Q: The target is a type II toxin-antitoxin system RelE/ParE family toxin from Pandoraea.

Target sequence: MIPIVWTRRAANERYDAYRYLLPKTAAAPGRQSREISAQVLWLQRYPNLGRRGRVMGTREFLIRRTPYLAIYRHRADLSRNEIMRFLHGAQLWH

Starting binder: MTLKEILKAIKELIEKYPDASKDNQDYLYDLYSSVSEMISKGDKEAEPMIPWLEWIVELLEKEPQ

A model of the two together, with the target as the first chain:
């Protein structure tokens, strides 16, 4: 399995998304956090599930049942998948 | 849907859209490979693949013919 590493930027973006949702709907942030964690683990076994991104060397991983995309790349030199960005798909990557 | 049914659907999309853009052709083949690997490893959960299948279908349908 190839390990998953979150960059500081992506981790901050995920945390900001969680905080944005807290005052709007108490149930949605918890459910989305569980979906994100569970689905990102698939990239350890199947790193090519994401579509190749517009930035060279990156892929886009749609997180099911959430509006979020993880932008990641495979670092063959480091033997890991790096989550570079965590974005609301409708806002930034449409 | 089972993983085998999803694999068949991907194969049918590859055959239906032989003139798809390179990005979408690459994605179809990447998905085919990933689902084939899931099946060979004995994975049975197909539900995680449904959003990616839906997404590539949307992308293919939006391409100029």
């Amino acid at each position: 399995m190839i390990p998953i590493v979150w960059t500081r930027r992506a981790a901050n973006e995920r945390y900001d998304a969680y905080r944005y949702l807290l005052p709007k709907t108490a149930a949605a942030p918890g459910r989305q956090s569980r979906e994100i964690s569970a689905q990102v683990l698939w990239l350890q076994r199947y790193p090519n599930l994401g579509r190749r991104g517009r930035v060279m060397g990156t892929r886009e991983f749609l997180i099911r049942r959430t509006p979020y995309l993880a932008i990641y790349r495979h670092r063959a030199d480091l033997s890991r998948n790096e989550i570079m960005r965590f974005l609301h798909g409708a806002q930034l990557w449409h | 849907m089972t993983l085998k049914e999803i694999l068949k659907a991907i194969k049918e999309l590859i055959e239906k859209y032989p003139d798809a853009s390179k990005d979408n052709q690459d994605y179809l083949y990447d998905l085919y490979s990933s689902v084939s690997e899931m099946i060979s490893k004995g994975d049975k959960e197909a539900e995680p693949m449904i959003p990616w299948l839906e997404w590539i279908v949307e992308l293919l349908e939006k391409e100029p013919q």

A: All structures and changes in binding described here are computed predictions, with nothing measured.

Q: The first step mutates the binder with E37L, M38E and E47Q. E37 and M38 rest on target Y46, M38 also meets L49, and E47 forms salt bridges with target R64 and R65. What happens?

A: The set is predicted to be harmful, with no reliable placement on the target. Lost charge pairing or disturbed packing could be responsible. The starting design remains the reference.

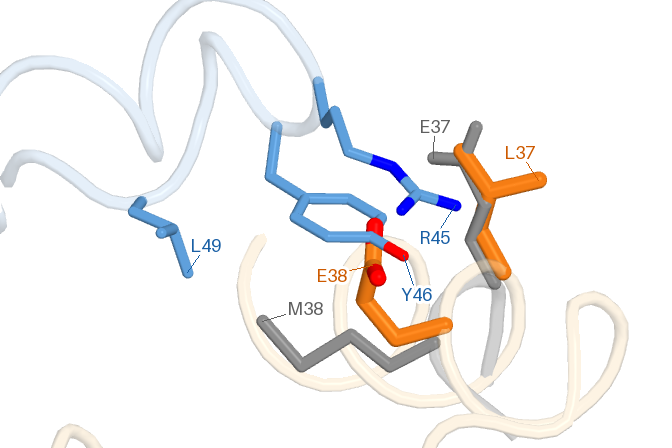
M38E and E37L are overlaid on the reference pose near target R45, Y46 and L49, with old side chains gray, new ones orange and target residues blue. Throughout, dashed lines are the polar contacts of just the one model drawn; only those that persist from model to model count as bonds in the text.

Q: What about S34D, D43A and L59M? S34 grazes target Y46, N48 and L49, D43 pairs with target R45 and hydrogen-bonds to Y46, and L59 lies against target R51.

A: They are expected to hurt, and the docking becomes uncertain. Alanine cannot make either polar interaction of D43, which may contribute.

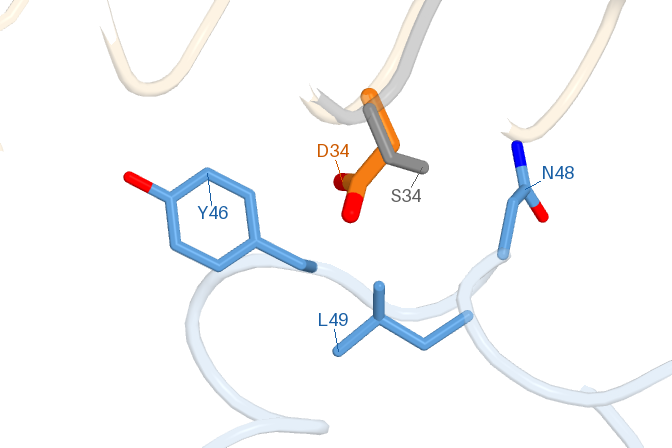
S34D is overlaid near target Y46, N48 and L49.

Q: And M38L, D43L and L59V, where the old residues touch target R45, Y46, L49 and R51?

A: This variant is inferior by the score and has no dependable pose. The acid at binder position 43 is again missing, though its effect is not isolated.

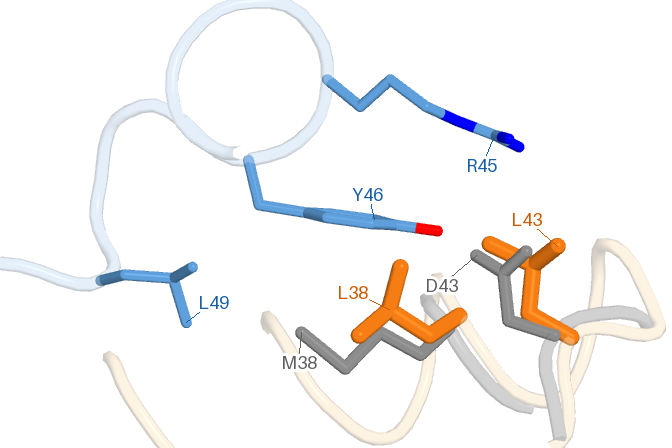
M38L and D43L are overlaid beside target R45, Y46 and L49.

Q: G42A changes a binder loop residue with no steady target contact. How does it fare?

A: It is predicted to strengthen binding and becomes the reference. A42 makes no steady contact either, but binder N24 gains a hydrogen bond to target R51, Y27 meets target G50, and D30 meets target N48. Binder K41 leaves target Y46. Alanine may act indirectly by restricting the loop's flexibility.

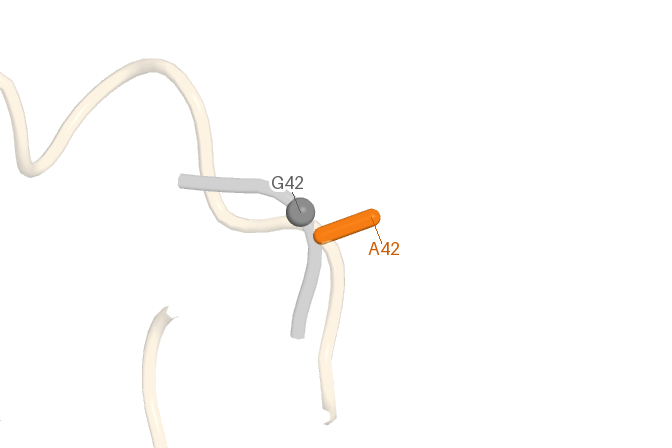
G42A is shown with no target residue close enough to draw.

Q: What does D26Y do, replacing a salt bridge to target R52?

A: It is predicted to be strongly deleterious, leaving no credible complex. The lost charge or the bulky, rigid ring could be the cause.

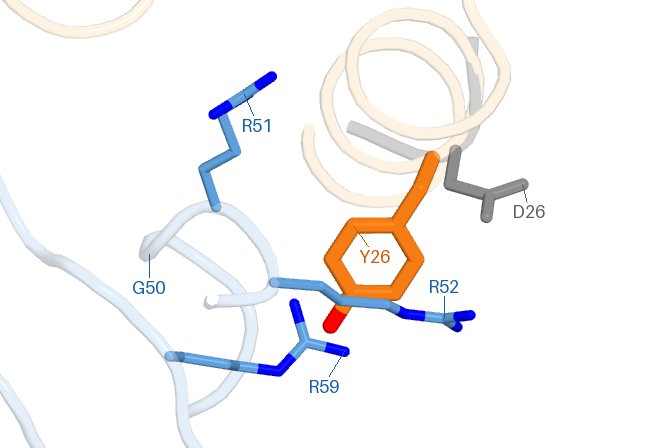
D26Y is overlaid near target G50, R51, R52 and R59.

Q: Next come D23E, Y27K and E37L. D23 brushes target R51, Y27 lies on target G50 and R51 and hydrogen-bonds to the L49 backbone, and E37 touches target Y46.

A: Together they are expected to hurt badly, and the binder finds no clear position. One possibility is that lysine brings an unwelcome positive charge beside target R51.

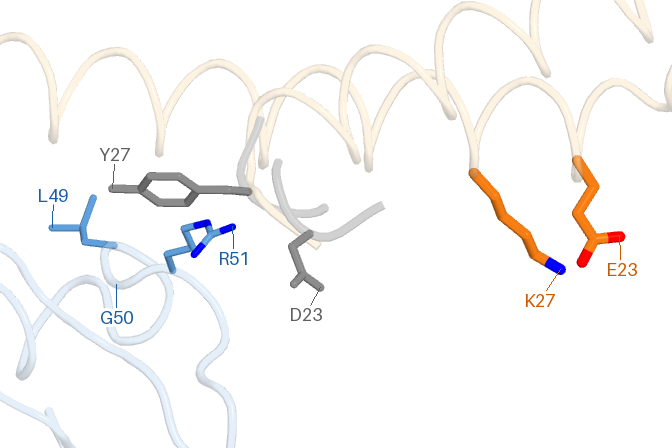
Y27K and D23E are overlaid by target L49, G50 and R51.

Q: How about M38E alone, where methionine packs against target Y46 and L49?

A: Predicted binding weakens sharply, with no trustworthy pose. Burying a carboxylate against these largely nonpolar side chains is probably costly.

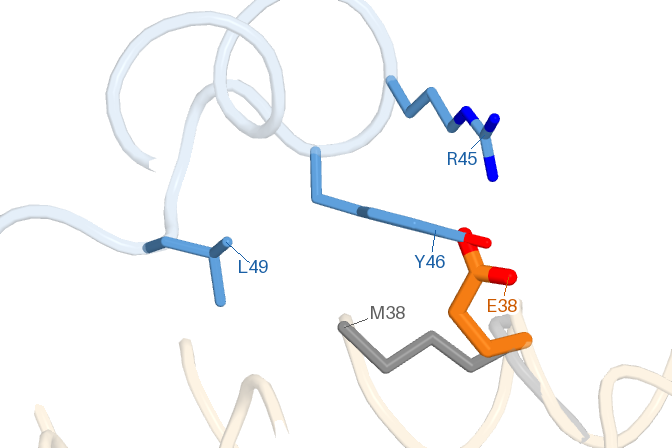
M38E is overlaid beside target R45, Y46 and L49.

Q: What of Y27R, M49W and E54Y? Binder Y27 covers target L49 to R51, M49 touches target L49, and E54 has no lasting contact.

A: The result is far inferior by the score, and its placement is unresolved. Arginine may repel target R51, or tryptophan may crowd the interface.

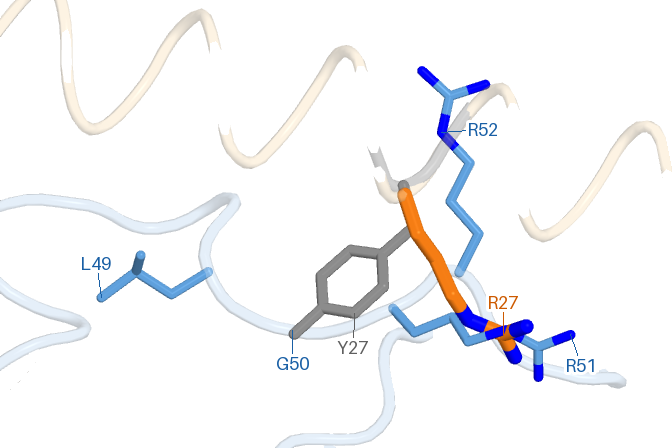
Y27R is overlaid near target L49, G50, R51 and R52.

Q: Now D23E, D30K and P51K. D23 skims target R51, D30 touches target N48 and pairs with R52 and R59, and P51 rests on target R64.

A: These are predicted to be very harmful, and no firm arrangement emerges. Both lysines would face target arginines, so repulsion is plausible.

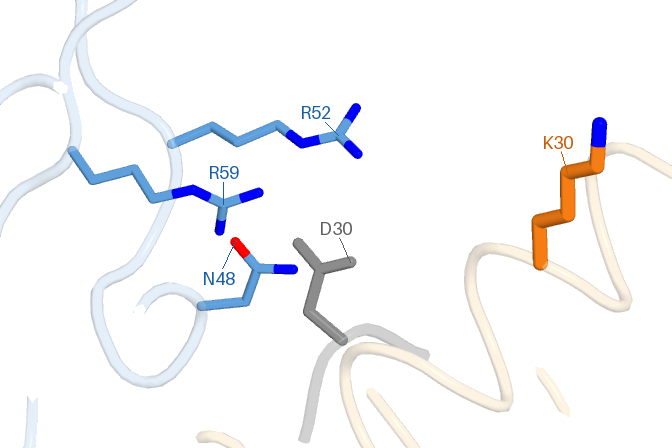
D30K is overlaid by target N48, R52 and R59.

Q: And N24Q, D30N and P51Y? N24 hydrogen-bonds to target R51, while D30 and P51 hold those same contacts.

A: A large weakening of binding is predicted, with the pose in doubt. Asparagine keeps roughly the shape of D30 without its charge, which may matter, but either other mutation could be at fault.

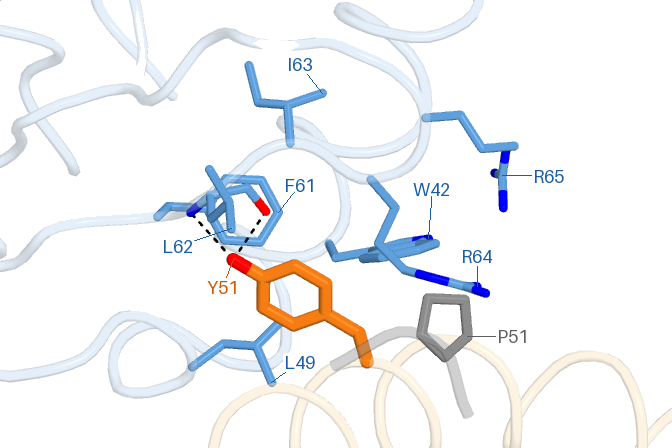
P51Y is shown with target W42, L49 and F61 through R65.

Q: What happens when D26R replaces the acid paired with target R52?

A: It is predicted to be neutral, so the reference stands. Binder R26 lies against target R52 despite their like charges. The salt bridge thus seems dispensable, and the trouble with D26Y more likely lies in the ring's shape.

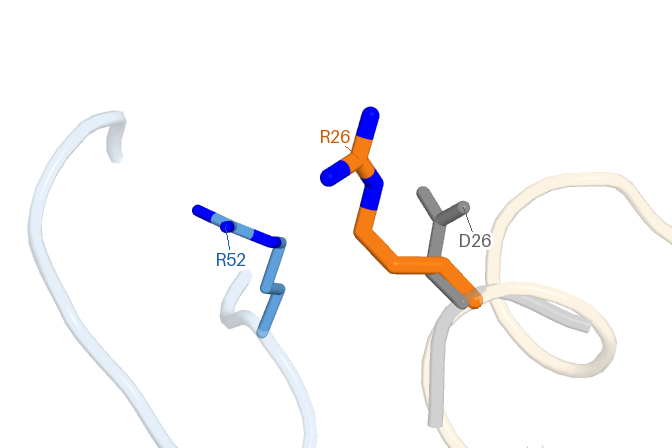
D26R is shown beside target R52.

Q: Consider Y27M, L31V and E58H. Y27 contacts target L49, G50 and R51, L31 only grazes target L49, and E58 has no steady partner.

A: This combination is far superior by the score and becomes the reference. The binder shifts, with M27 against target R51 and W93. Binder D43 and M49 gain packing on target Y46, and E45 moves from target W42 to R45. Binder N24 loses target R51, and D30 loses target N48. V31 still barely reaches the target and H58 has no steady contact. The new seating may explain the gain, but no single mutation can be credited.

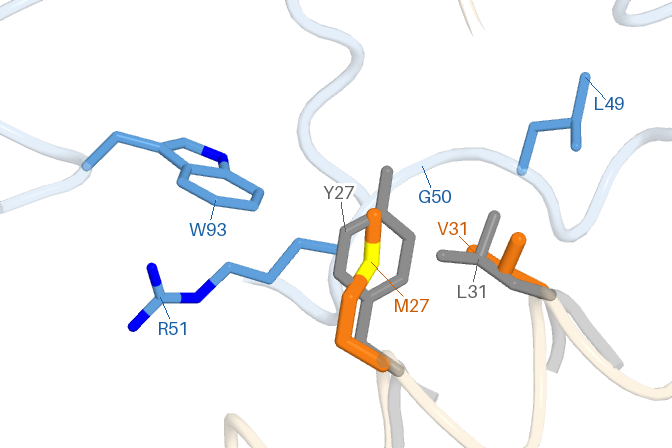
Y27M and L31V are shown with target L49, G50, R51 and W93.

Q: What follows from D30G, E45G and L60I? D30 pairs with target R52 and R59, E45 lies on target R45, and L60 touches target W93.

A: They are predicted to be highly deleterious, without a convincing pose. The glycines remove contacting side chains and may also loosen the binder's helices.

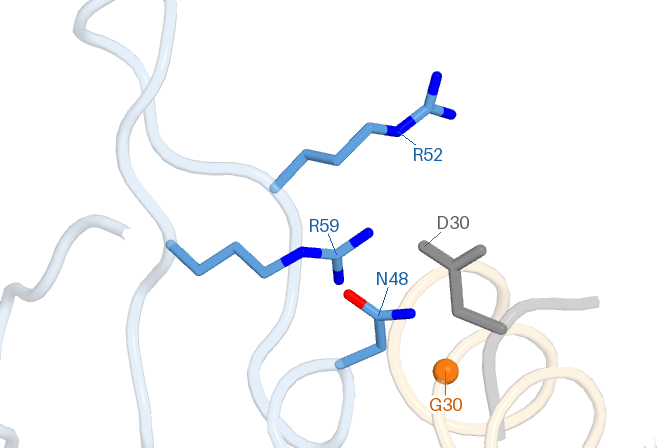
D30G is shown near target N48, R52 and R59.

Q: How do M27Y, S34T and H58E compare? M27 sits on target R51 and W93, S34 brushes target Y46, N48 and L49, and H58 has no regular contact.

A: They are predicted to be harmless, with no real gain, and are not kept. Y27 regains its hydrogen bond to the target L49 backbone while still reaching W93. T34 packs against target Y46, and N24 bonds to target R51 again. These added contacts do not explain the unchanged outcome.

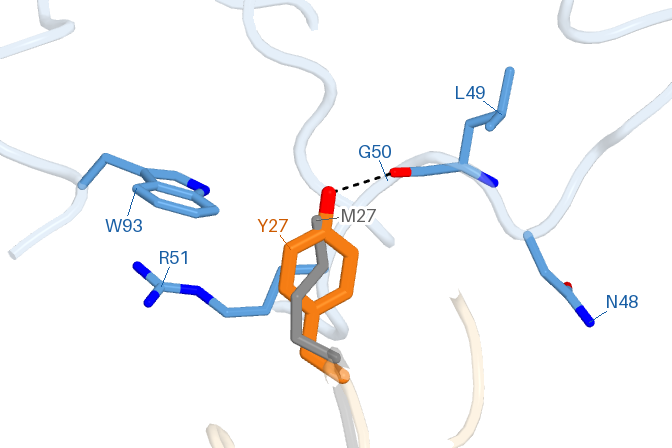
M27Y is shown with target N48 through R51 and W93.

Q: And S34T, P48F and P51S? S34 has those same light contacts, P48 skims target W42, and P51 leans on target R64.

A: They are expected to hurt considerably, and the complex is poorly defined. S34T appeared in a tolerated set, so suspicion falls on replacing the prolines, which may shape the start of the binder's third helix.

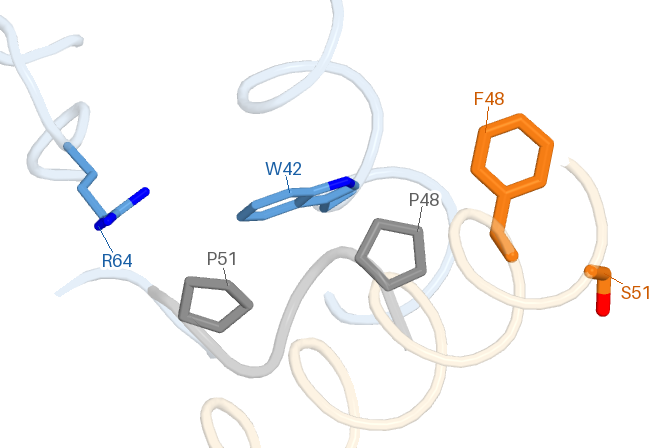
P48F and P51S are overlaid near target W42 and R64.

Q: What about E45I, M49I and E63M? E45 touches target R45, M49 packs against target W42 and Y46, and E63 grazes target W93 and H94.

A: By the score this is much inferior, with no assured docking. Branched isoleucines may fit poorly where longer, flexible side chains lay.

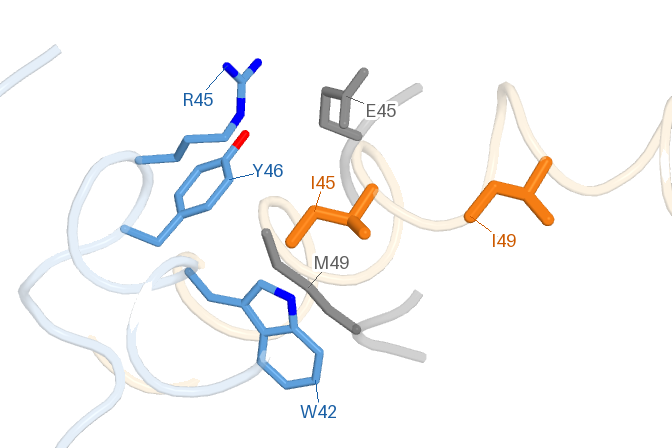
M49I and E45I are overlaid by target W42, R45 and Y46.

Q: Then take M27Y, V31L and P64A. M27 contacts target R51 and W93, V31 lightly touches target L49, and P64 has no steady contact.

A: They are predicted to be beneficial and form the new reference. Y27 hydrogen-bonds to the target L49 backbone and packs against L49, G50, R51 and W93. Binder N24 and E63 gain polar interactions with target R51, and I56 reaches target L62, while D26 loses its packing on target R52. L31 remains marginal and A64 makes no steady contact. Removing proline might let the helix end settle, though this is not tested alone.

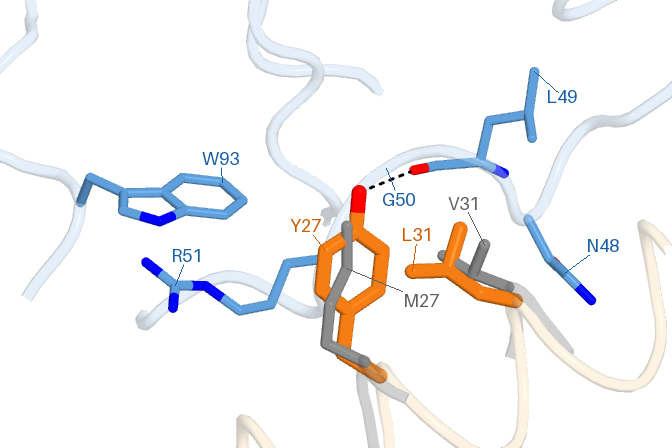
M27Y and V31L are shown with target N48 through R51 and W93.

Q: Which design comes out best overall?

A: This last one, which is far superior to the start by the score and has a confidently predicted interface. It differs only by G42A, E58H and P64A, none in steady contact with the target.

Final binder: MTLKEILKAIKELIEKYPDASKDNQDYLYDLYSSVSEMISKADKEAEPMIPWLEWIVHLLEKEAQ

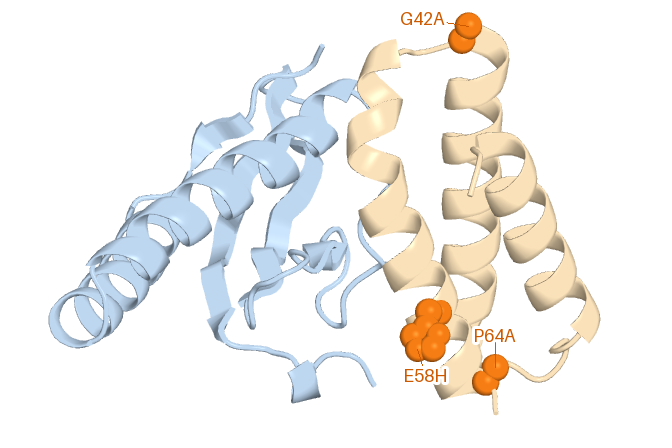
The final complex shows the target in pale blue, the binder in pale orange and the changed side chains as orange spheres.

Q: What does this target want from a binder?

A: The predictions favor acids facing its arginines: binder D30 with target R52 and R59, D43 with target R45, and E63 with target R51. They also favor nonpolar packing, with binder M38 and M49 on target Y46, and W52, W55 and I56 around target L62. The two tryptophans are never mutated, so their importance is inferred from contacts. Binder position 27 suits tyrosine or methionine against target R51 and W93, and the loop prefers alanine to glycine at binder position 42.

The clearest things to avoid in the binder are glutamate at 38 and tyrosine at 26. Positive charge at 27 or 30, removal of D30 or D43, and replacement of P51 also look unfavorable, though that evidence comes only from combined mutations.